# Swapping side chains on a minibinder for a DksA/TraR zinc finger protein

The target is a DksA/TraR C4-type zinc finger domain-containing protein from Comamonadaceae: MTHPAPQDSQRWQAIKAKLLQRQEELEREISAARAEIEQDAQNSPEEPGDAAQRLEAKEVRQAELARDQAEHASIGRALARIDAGEYGQCAQCGQSISEQRLLARPESTLCINCKQEAEEHAH

The starting design is a helical minibinder of 91 residues: SEEIEEIQELFREIQRDSRKVAKMLSSDDDDYDDEMDDLLEDIADKLDDVAKRLKKIKHGGRNRQEYYQRYFSLLDMYEEFKDMLKIRKAQ

Here is the predicted structure of the unmutated complex.
């Protein structure tokens, strides 16, 4: 017996397309960032005066890479939840995720309050 | 060490202000929009202060990469708040 499951699945198709496009962009950025970090590790600085600047730049690149990897993981989770019919519900508290949050960050699996709480516990 | 203590205090202040903004965004009541704008301005100023102080930390400290990661996480949260408020005001 058929429920209108194709209609429910189509509800999030525009968001799914945006997530897939962003996922592809991130995979390219992550690959490029890893290659850049690997190349820098093979090129020892010859000039001691620039070592401090190179270390700071490496630290910033590592943090940016971690940021991109976290976003990539969030996209994967959001795509899985779309496929499971669970998208739009907060994975922590079960409440609906607001439309404004899903428009701003379609990769979200937490409502803004639960996201804020997770941020407080991350360090 | 003195810069690290200042950065940690700024992180705590940003988190406190972010908690307030998250609660206001969870409400559909737009009476808080001006207060949210003020809080977001305060968060942005503190994030700028963190960024400046991070450049002063002695290179090679074992926590420096962790502090940059923390800074970017809070900056992402701030940018998300701004985007949500912009969408809400456009409604």
């Amino acid at each position: 017996m058929t429920h209108p499951a194709p209609q429910d699945s189509q509800r999030w198709q525009a968001i799914k397309a945006k997530l897939l496009q962003r996922q592809e962009e991130l995979e390219r950025e992550i690959s490029a960032a890893r290659a850049e970090i690997e190349q820098d590790a093979q090129n020892s600085p010859e000039e001691p005066g620039d070592a401090a600047q190179r270390l700071e730049a490496k630290e910033v690149r590592q943090a940016e890479l971690a940021r991109d990897q976290a976003e990539h993981a969030s996209i994967g989770r959001a795509l899985a939840r779309i496929d499971a019919g669970e998208y739009g519900q907060c994975a922590q508290c079960g409440q609906s995720i607001s439309e404004q949050r899903l428009l701003a960050r379609p990769e979200s699996t937490l409502c803004i309050n639960c996201k804020q709480e997770a941020e407080e516990h991350a360090h | 060490s003195e810069e690290i203590e200042e950065i940690q205090e700024l992180f705590r202040e940003i988190q406190r202000d972010s908690r307030k903004v998250a609660k206001m965004l969870s409400s559909d009541d737009d009476d808080y929009d001006d207060e949210m704008d003020d809080l977001l301005e305060d968060i942005a100023d503190k994030l700028d202060d963190v960024a400046k102080r991070l450049k002063k930390i002695k290179h090679g400290g074992r926590n420096r990469q962790e502090y940059y990661q923390r800074y970017f996480s809070l900056l992402d949260m701030y940018e998300e708040f701004k985007d949500m408020l912009k969408i809400r005001k456009a409604q």

The site has two parts. One is a target helix that runs from acidic E56 and E59, past nonpolar V60 and A63, to R67. The other, from target Q100 to H123, offers basic R101, R105 and K115, hydrophobic I112, and acidic E119 and E120. The binder's helix 3 spans both parts, while its helix 1 meets the second.

The structures and the effect of every swap are inferred by computation, not measured.

## R19->I, A22->F and F72->W

Modelling places R19->I, A22->F and F72->W together far below the starting design. Originally, R19 on helix 1 pairs with target E120, A22 rests against target I112 and Q116, and F72 on helix 3 covers target A63, E64 and R67. The variant cannot be placed reliably on the target. Removing a charge while enlarging two packed side chains may spoil the fit, but no single swap can be blamed.

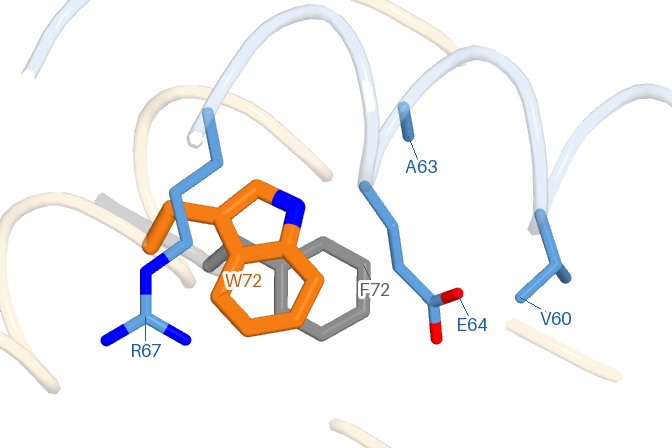
F72->W near target V60, A63, E64 and R67, with the old side chain gray, the new one orange and target residues blue. The close-ups each come from a single predicted structure, whose polar contacts are dashed; the discussion ignores those that don't recur across predictions.

## E79->D

The predicted effect of E79->D is negligible. On helix 3, E79 forms a salt bridge with target R67, whereas the shorter aspartate only grazes target R105. That bridge seems dispensable, perhaps because binder D76 also pairs with target R67. The starting design stays.

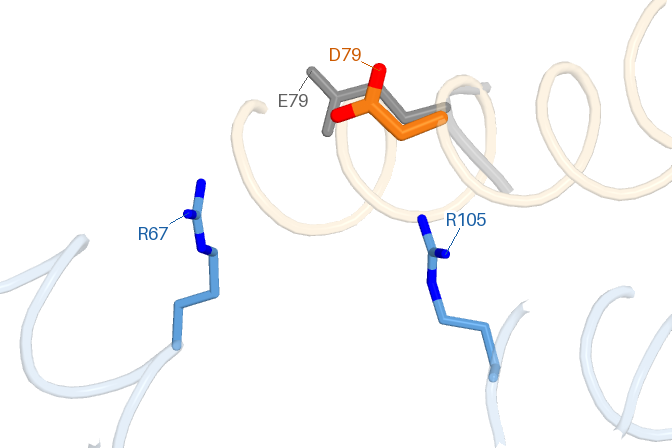
E79->D beside target R67 and R105.

## R64->V

R64->V looks like a wash in the prediction and is not kept. Early in helix 3, arginine forms salt bridges with target E56 and E59, while valine hardly reaches the latter. Exposed charge pairs often contribute little because water competes for both partners, which may be the case here.

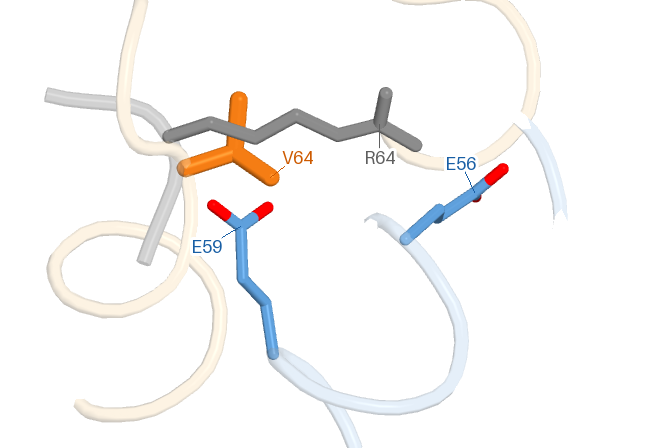
R64->V beside target E56 and E59.

## F72->L, E79->Y and D83->Q

The variant with F72->L, E79->Y and D83->Q is expected to bind less strongly than the starting design. All three lie on helix 3. Leucine keeps target A63 and R67 but loses target E64. Y79 gives up the salt bridge to target R67, and Q83 trades the one to target R105 for a hydrogen bond. Reduced packing and altered charge pairing could both contribute.

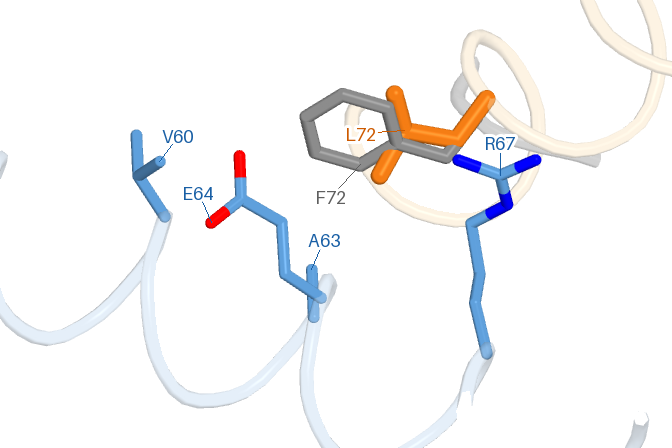
F72->L near target V60, A63, E64 and R67.

## A22->V

For A22->V, the predicted call is no real change in binding. Valine keeps alanine's contacts with target I112 and Q116 and adds target N113, which loses its hydrogen bond to binder S26. A little extra bulk on helix 1 seems to cost about what it gains, and alanine stays.

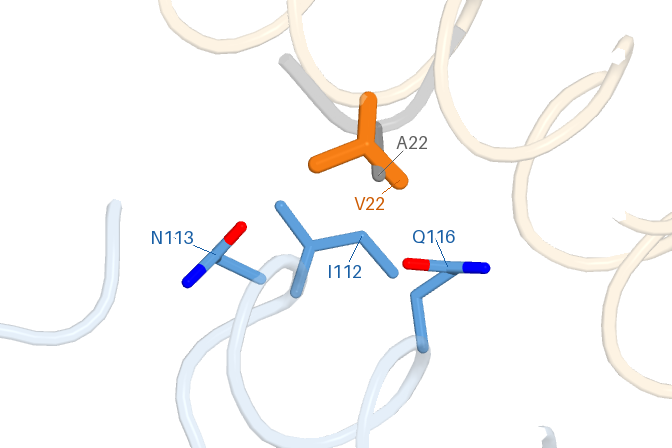
A22->V among target I112, N113 and Q116.

## Q15->M, L25->K and D83->K

Computation puts Q15->M, L25->K and D83->K far below the starting design. On helix 1, Q15 and L25 originally make hydrogen bonds involving backbone atoms with target Q116 and Q100, respectively, while D83 pairs with target R105. Lysine at 83 could repel that arginine, but the variant yields no trustworthy arrangement in which to check the idea.

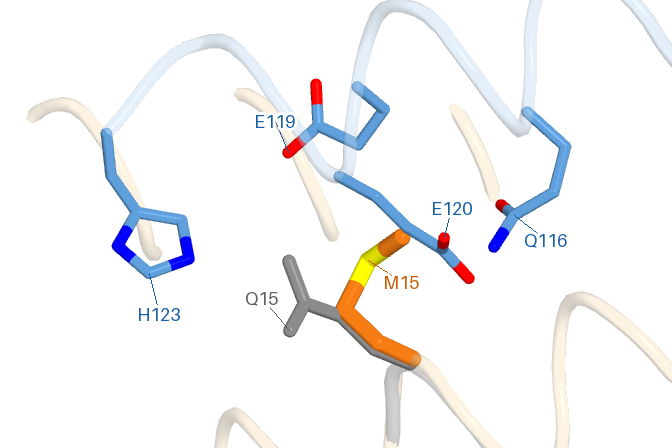
Q15->M, with the variant overlaid on the earlier design's pose, near target Q116, E119, E120 and H123.

## A22->L

Against this target, A22->L is predicted to be strongly unfavorable. Leucine touches target I112, N113 and Q116, just as valine does, but more of its helix 1 neighbors let go. Binder Q15 loses its hydrogen bond to target Q116, R19 stops packing there, and S26 loses its bond to target N113. Leucine probably wedges the helix away. A size limit would also fit the earlier variant containing F22.

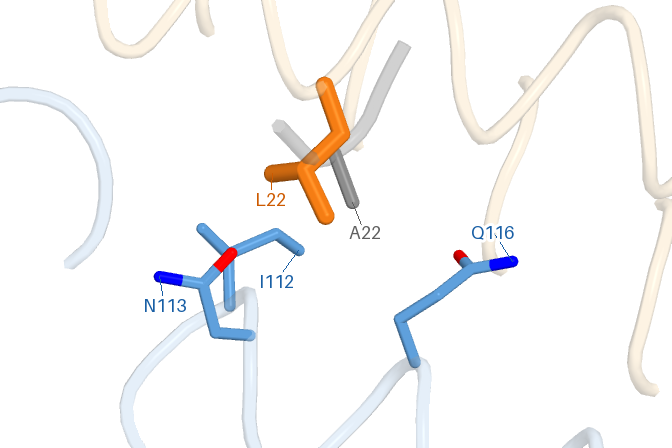
A22->L among target I112, N113 and Q116.

## Q15->R, H59->A and M77->D

Together, Q15->R, H59->A and M77->D look like a draw when modelled, and none is kept. R15 retains only glancing contacts, as does A59 in the loop, where histidine rested on target A52 and E56. On helix 3, D77 replaces methionine's packing on target K115 and Q116 with a salt bridge to that lysine, but sits near the like charge of target E119. Gains and losses may cancel.

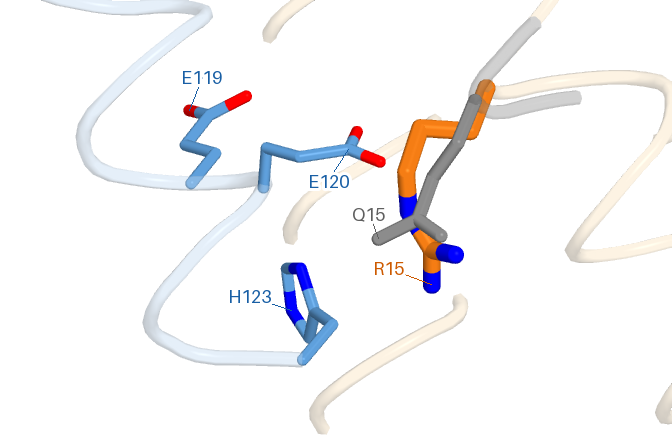
Q15->R near target E119, E120 and H123.

## Q15->R, L74->Y and E80->Q

With Q15->R, L74->Y and E80->Q, predicted binding is weaker than for the starting design. R15 still lies against target E120 but lacks the bond to target Q116. On helix 3, Y74 largely loses leucine's contact with target E119. Neutral Q80 hydrogen-bonds to target R101, where glutamate made salt bridges to both target R101 and K115. Any of these losses could matter.

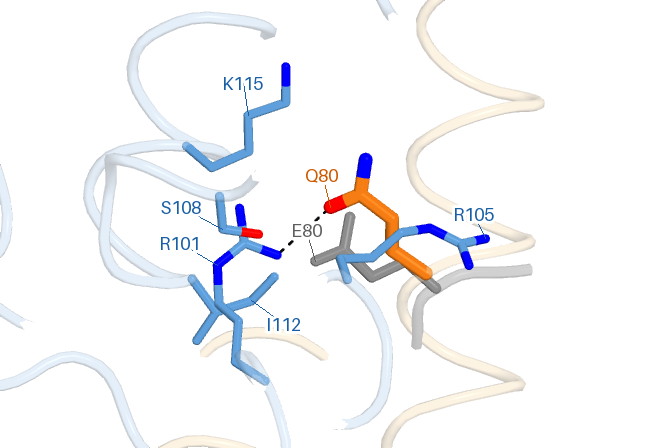
E80->Q among target R101, R105, I112 and K115.

## E80->W

For E80->W alone, the predicted call is a severe loss of binding. Glutamate sits among target R101, R105 and K115, and with tryptophan there is no dependable structure of the complex. A large ring system plausibly fits poorly among these long, charged side chains, although this swap changes size and charge at once.

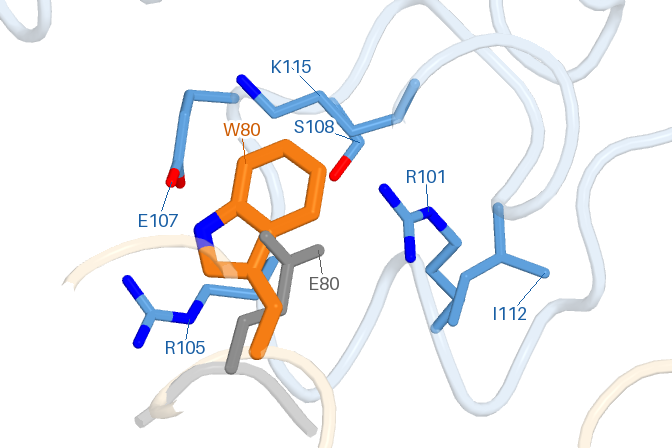
E80->W among target R101, R105, E107, S108, I112 and K115.

## Q69->V

Modelling places Q69->V above the starting design, making this variant the best design so far. Both side chains reach from helix 3 to target A63, but a compact, nonpolar valine is probably a better partner for alanine's methyl group. Binder Y68 also gains packing on target E56, and M77 on target E119, while E79 loses its salt bridge. V69 is carried forward.

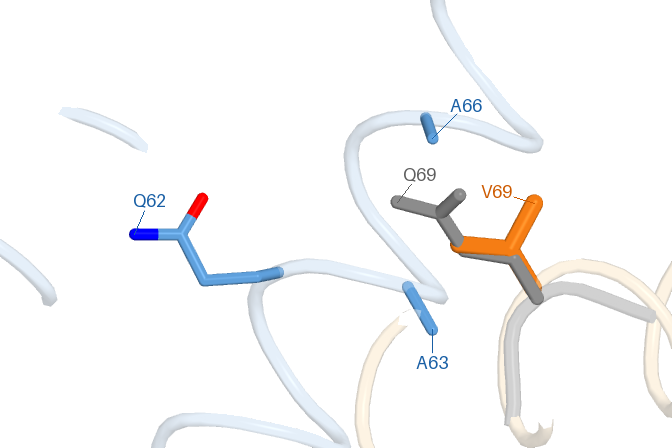
Q69->V beside target Q62, A63 and A66.

## L75->E, E79->D and D83->R

The computed effect of L75->E, E79->D and D83->R is neutral, so the best design so far stands. Along helix 3, E75 turns a faint contact with target R67 into a salt bridge as binder D76 loses its own, and D79 has no lasting partner. R83 gives up pairing with target R105 and hydrogen-bonds to the backbone of target A104. A positive charge at 83 is thus tolerated in this combination, which cautions against blaming the earlier lysine's charge alone.

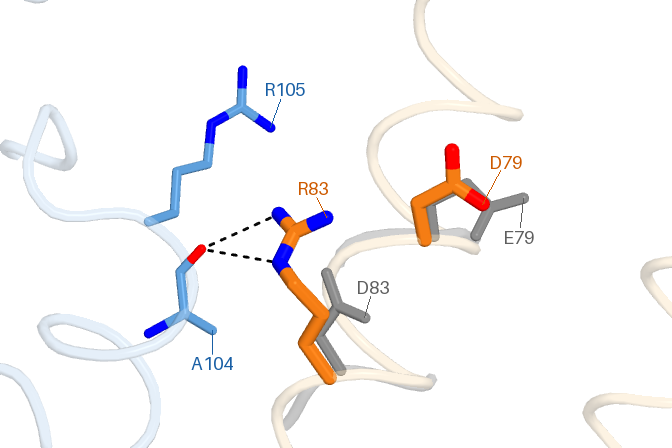
D83->R and E79->D near target A104 and R105.

## R19->K

In the prediction, R19->K looks no different from the best design so far. Lysine preserves the charge and the packing on target Q116 but loses the salt bridge to target E120, suggesting that this pair contributes little. Arginine stays.

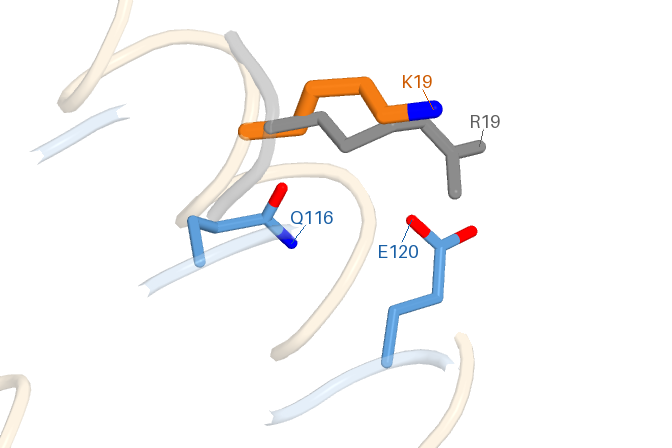
R19->K beside target Q116 and E120.

## Q15->R, M77->L and E79->K

The variant with Q15->R, M77->L and E79->K is expected to bind more weakly than the best design so far. R15 keeps contact with target Q116 and E120 and adds target H123. L77 holds on to target E119 but loses target Q116, and position 79 only brushes target R105 either way. These modest changes do not clearly explain the decline.

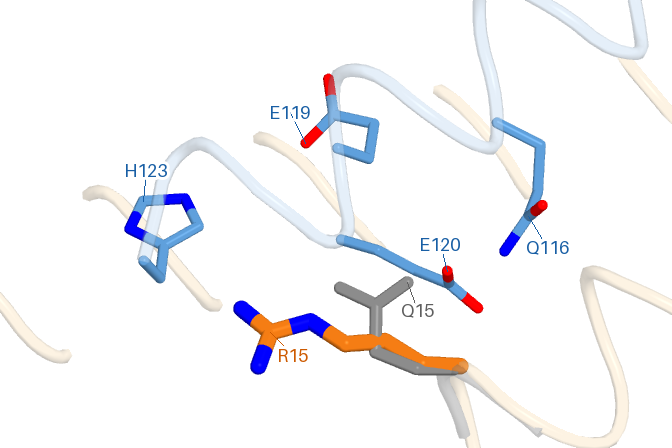
Q15->R near target Q116, E119, E120 and H123.

## R70->E

For R70->E, the predicted call is reduced binding. Both residues lean from helix 3 onto target H123, so the direct contacts offer no explanation. Longer-range repulsion is a possibility, since target E119 is close enough to pair with R70 in the starting design.

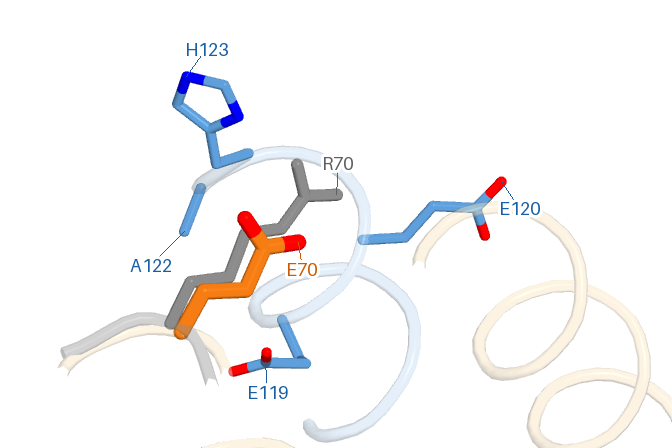
R70->E near target E119, E120, A122 and H123.

## Q65->I, M77->D and E80->S

Computation ranks Q65->I, M77->D and E80->S above the best design so far, and all three helix 3 swaps are carried forward. I65 meets target E59 and Q62 as glutamine does, presumably against their carbon stems. D77 exchanges methionine's packing for a salt bridge to target K115 and a hydrogen bond to target Q116, though target E119 remains close. S80 drops the salt bridge to target R101 but still touches target R105.

No swap can take the credit alone. D77 brings no net gain in the earlier variant that retains E80, so its value may depend on its neighbors.

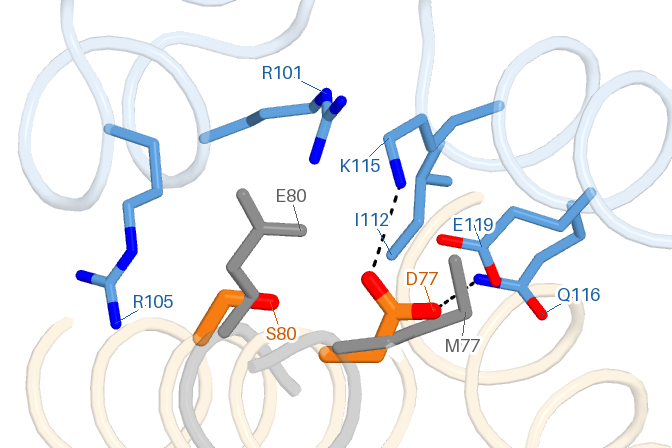
M77->D and E80->S among target R101, R105, K115, Q116 and E119.

## I65->K

Relative to the best design so far, I65->K is predicted to be unfavorable. Lysine keeps the contact with target Q62 but loses target E59, forming no salt bridge despite their opposite charges. Nonpolar packing seems to serve this position better than a flexible positive side chain.

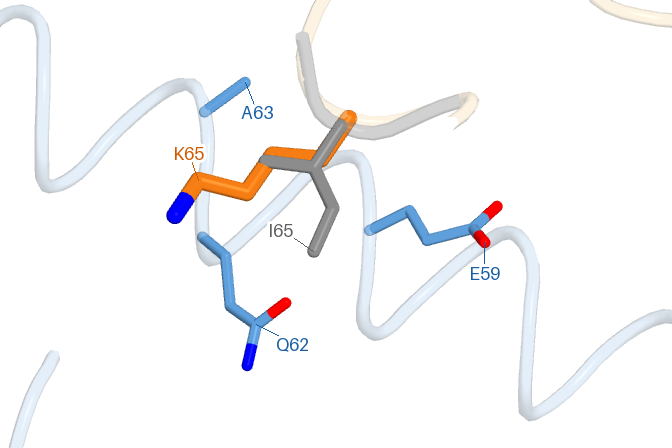
I65->K beside target E59, Q62 and A63.

## The final design

The best design overall carries Q65->I, Q69->V, M77->D and E80->S: SEEIEEIQELFREIQRDSRKVAKMLSSDDDDYDDEMDDLLEDIADKLDDVAKRLKKIKHGGRNRIEYYVRYFSLLDDYESFKDMLKIRKAQ

It is predicted to be far better than the start, and its interface is modelled with confidence.

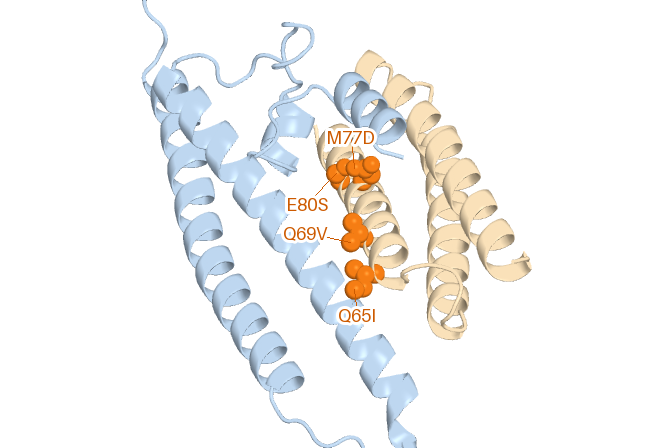
The whole final complex, with the target pale blue, the binder pale orange and side chains that differ from the start as orange spheres.

## What this target wants from a binder

The predictions favor a largely nonpolar face on binder helix 3, where I65, Y68, V69 and F72 lie along the target helix from E56 to R67. Single swaps support valine over glutamine at 69 and isoleucine over lysine at 65. A second hydrophobic group, binder A22, L25, F81 and M84, gathers around target I112, with binder I87 on target L103 and A104. Position 22 does best when small, as alanine or valine. Binder Y68, F81, M84 and I87 are never varied, so their roles rest on modelled contacts alone.

In the favored design, binder D76, D77 and D83 pair with target R67, K115 and R105, respectively, although D77 and its small neighbor S80 are supported only as a set with I65. The salt bridges from binder positions 19, 64 and 79 can each be lost at little predicted cost.

The predictions argue against leucine-sized or larger residues at binder position 22, tryptophan at 80, glutamate at 70 and lysine at 65. Even on this highly charged target, they suggest checking side-chain size and packing before adding another charge pair.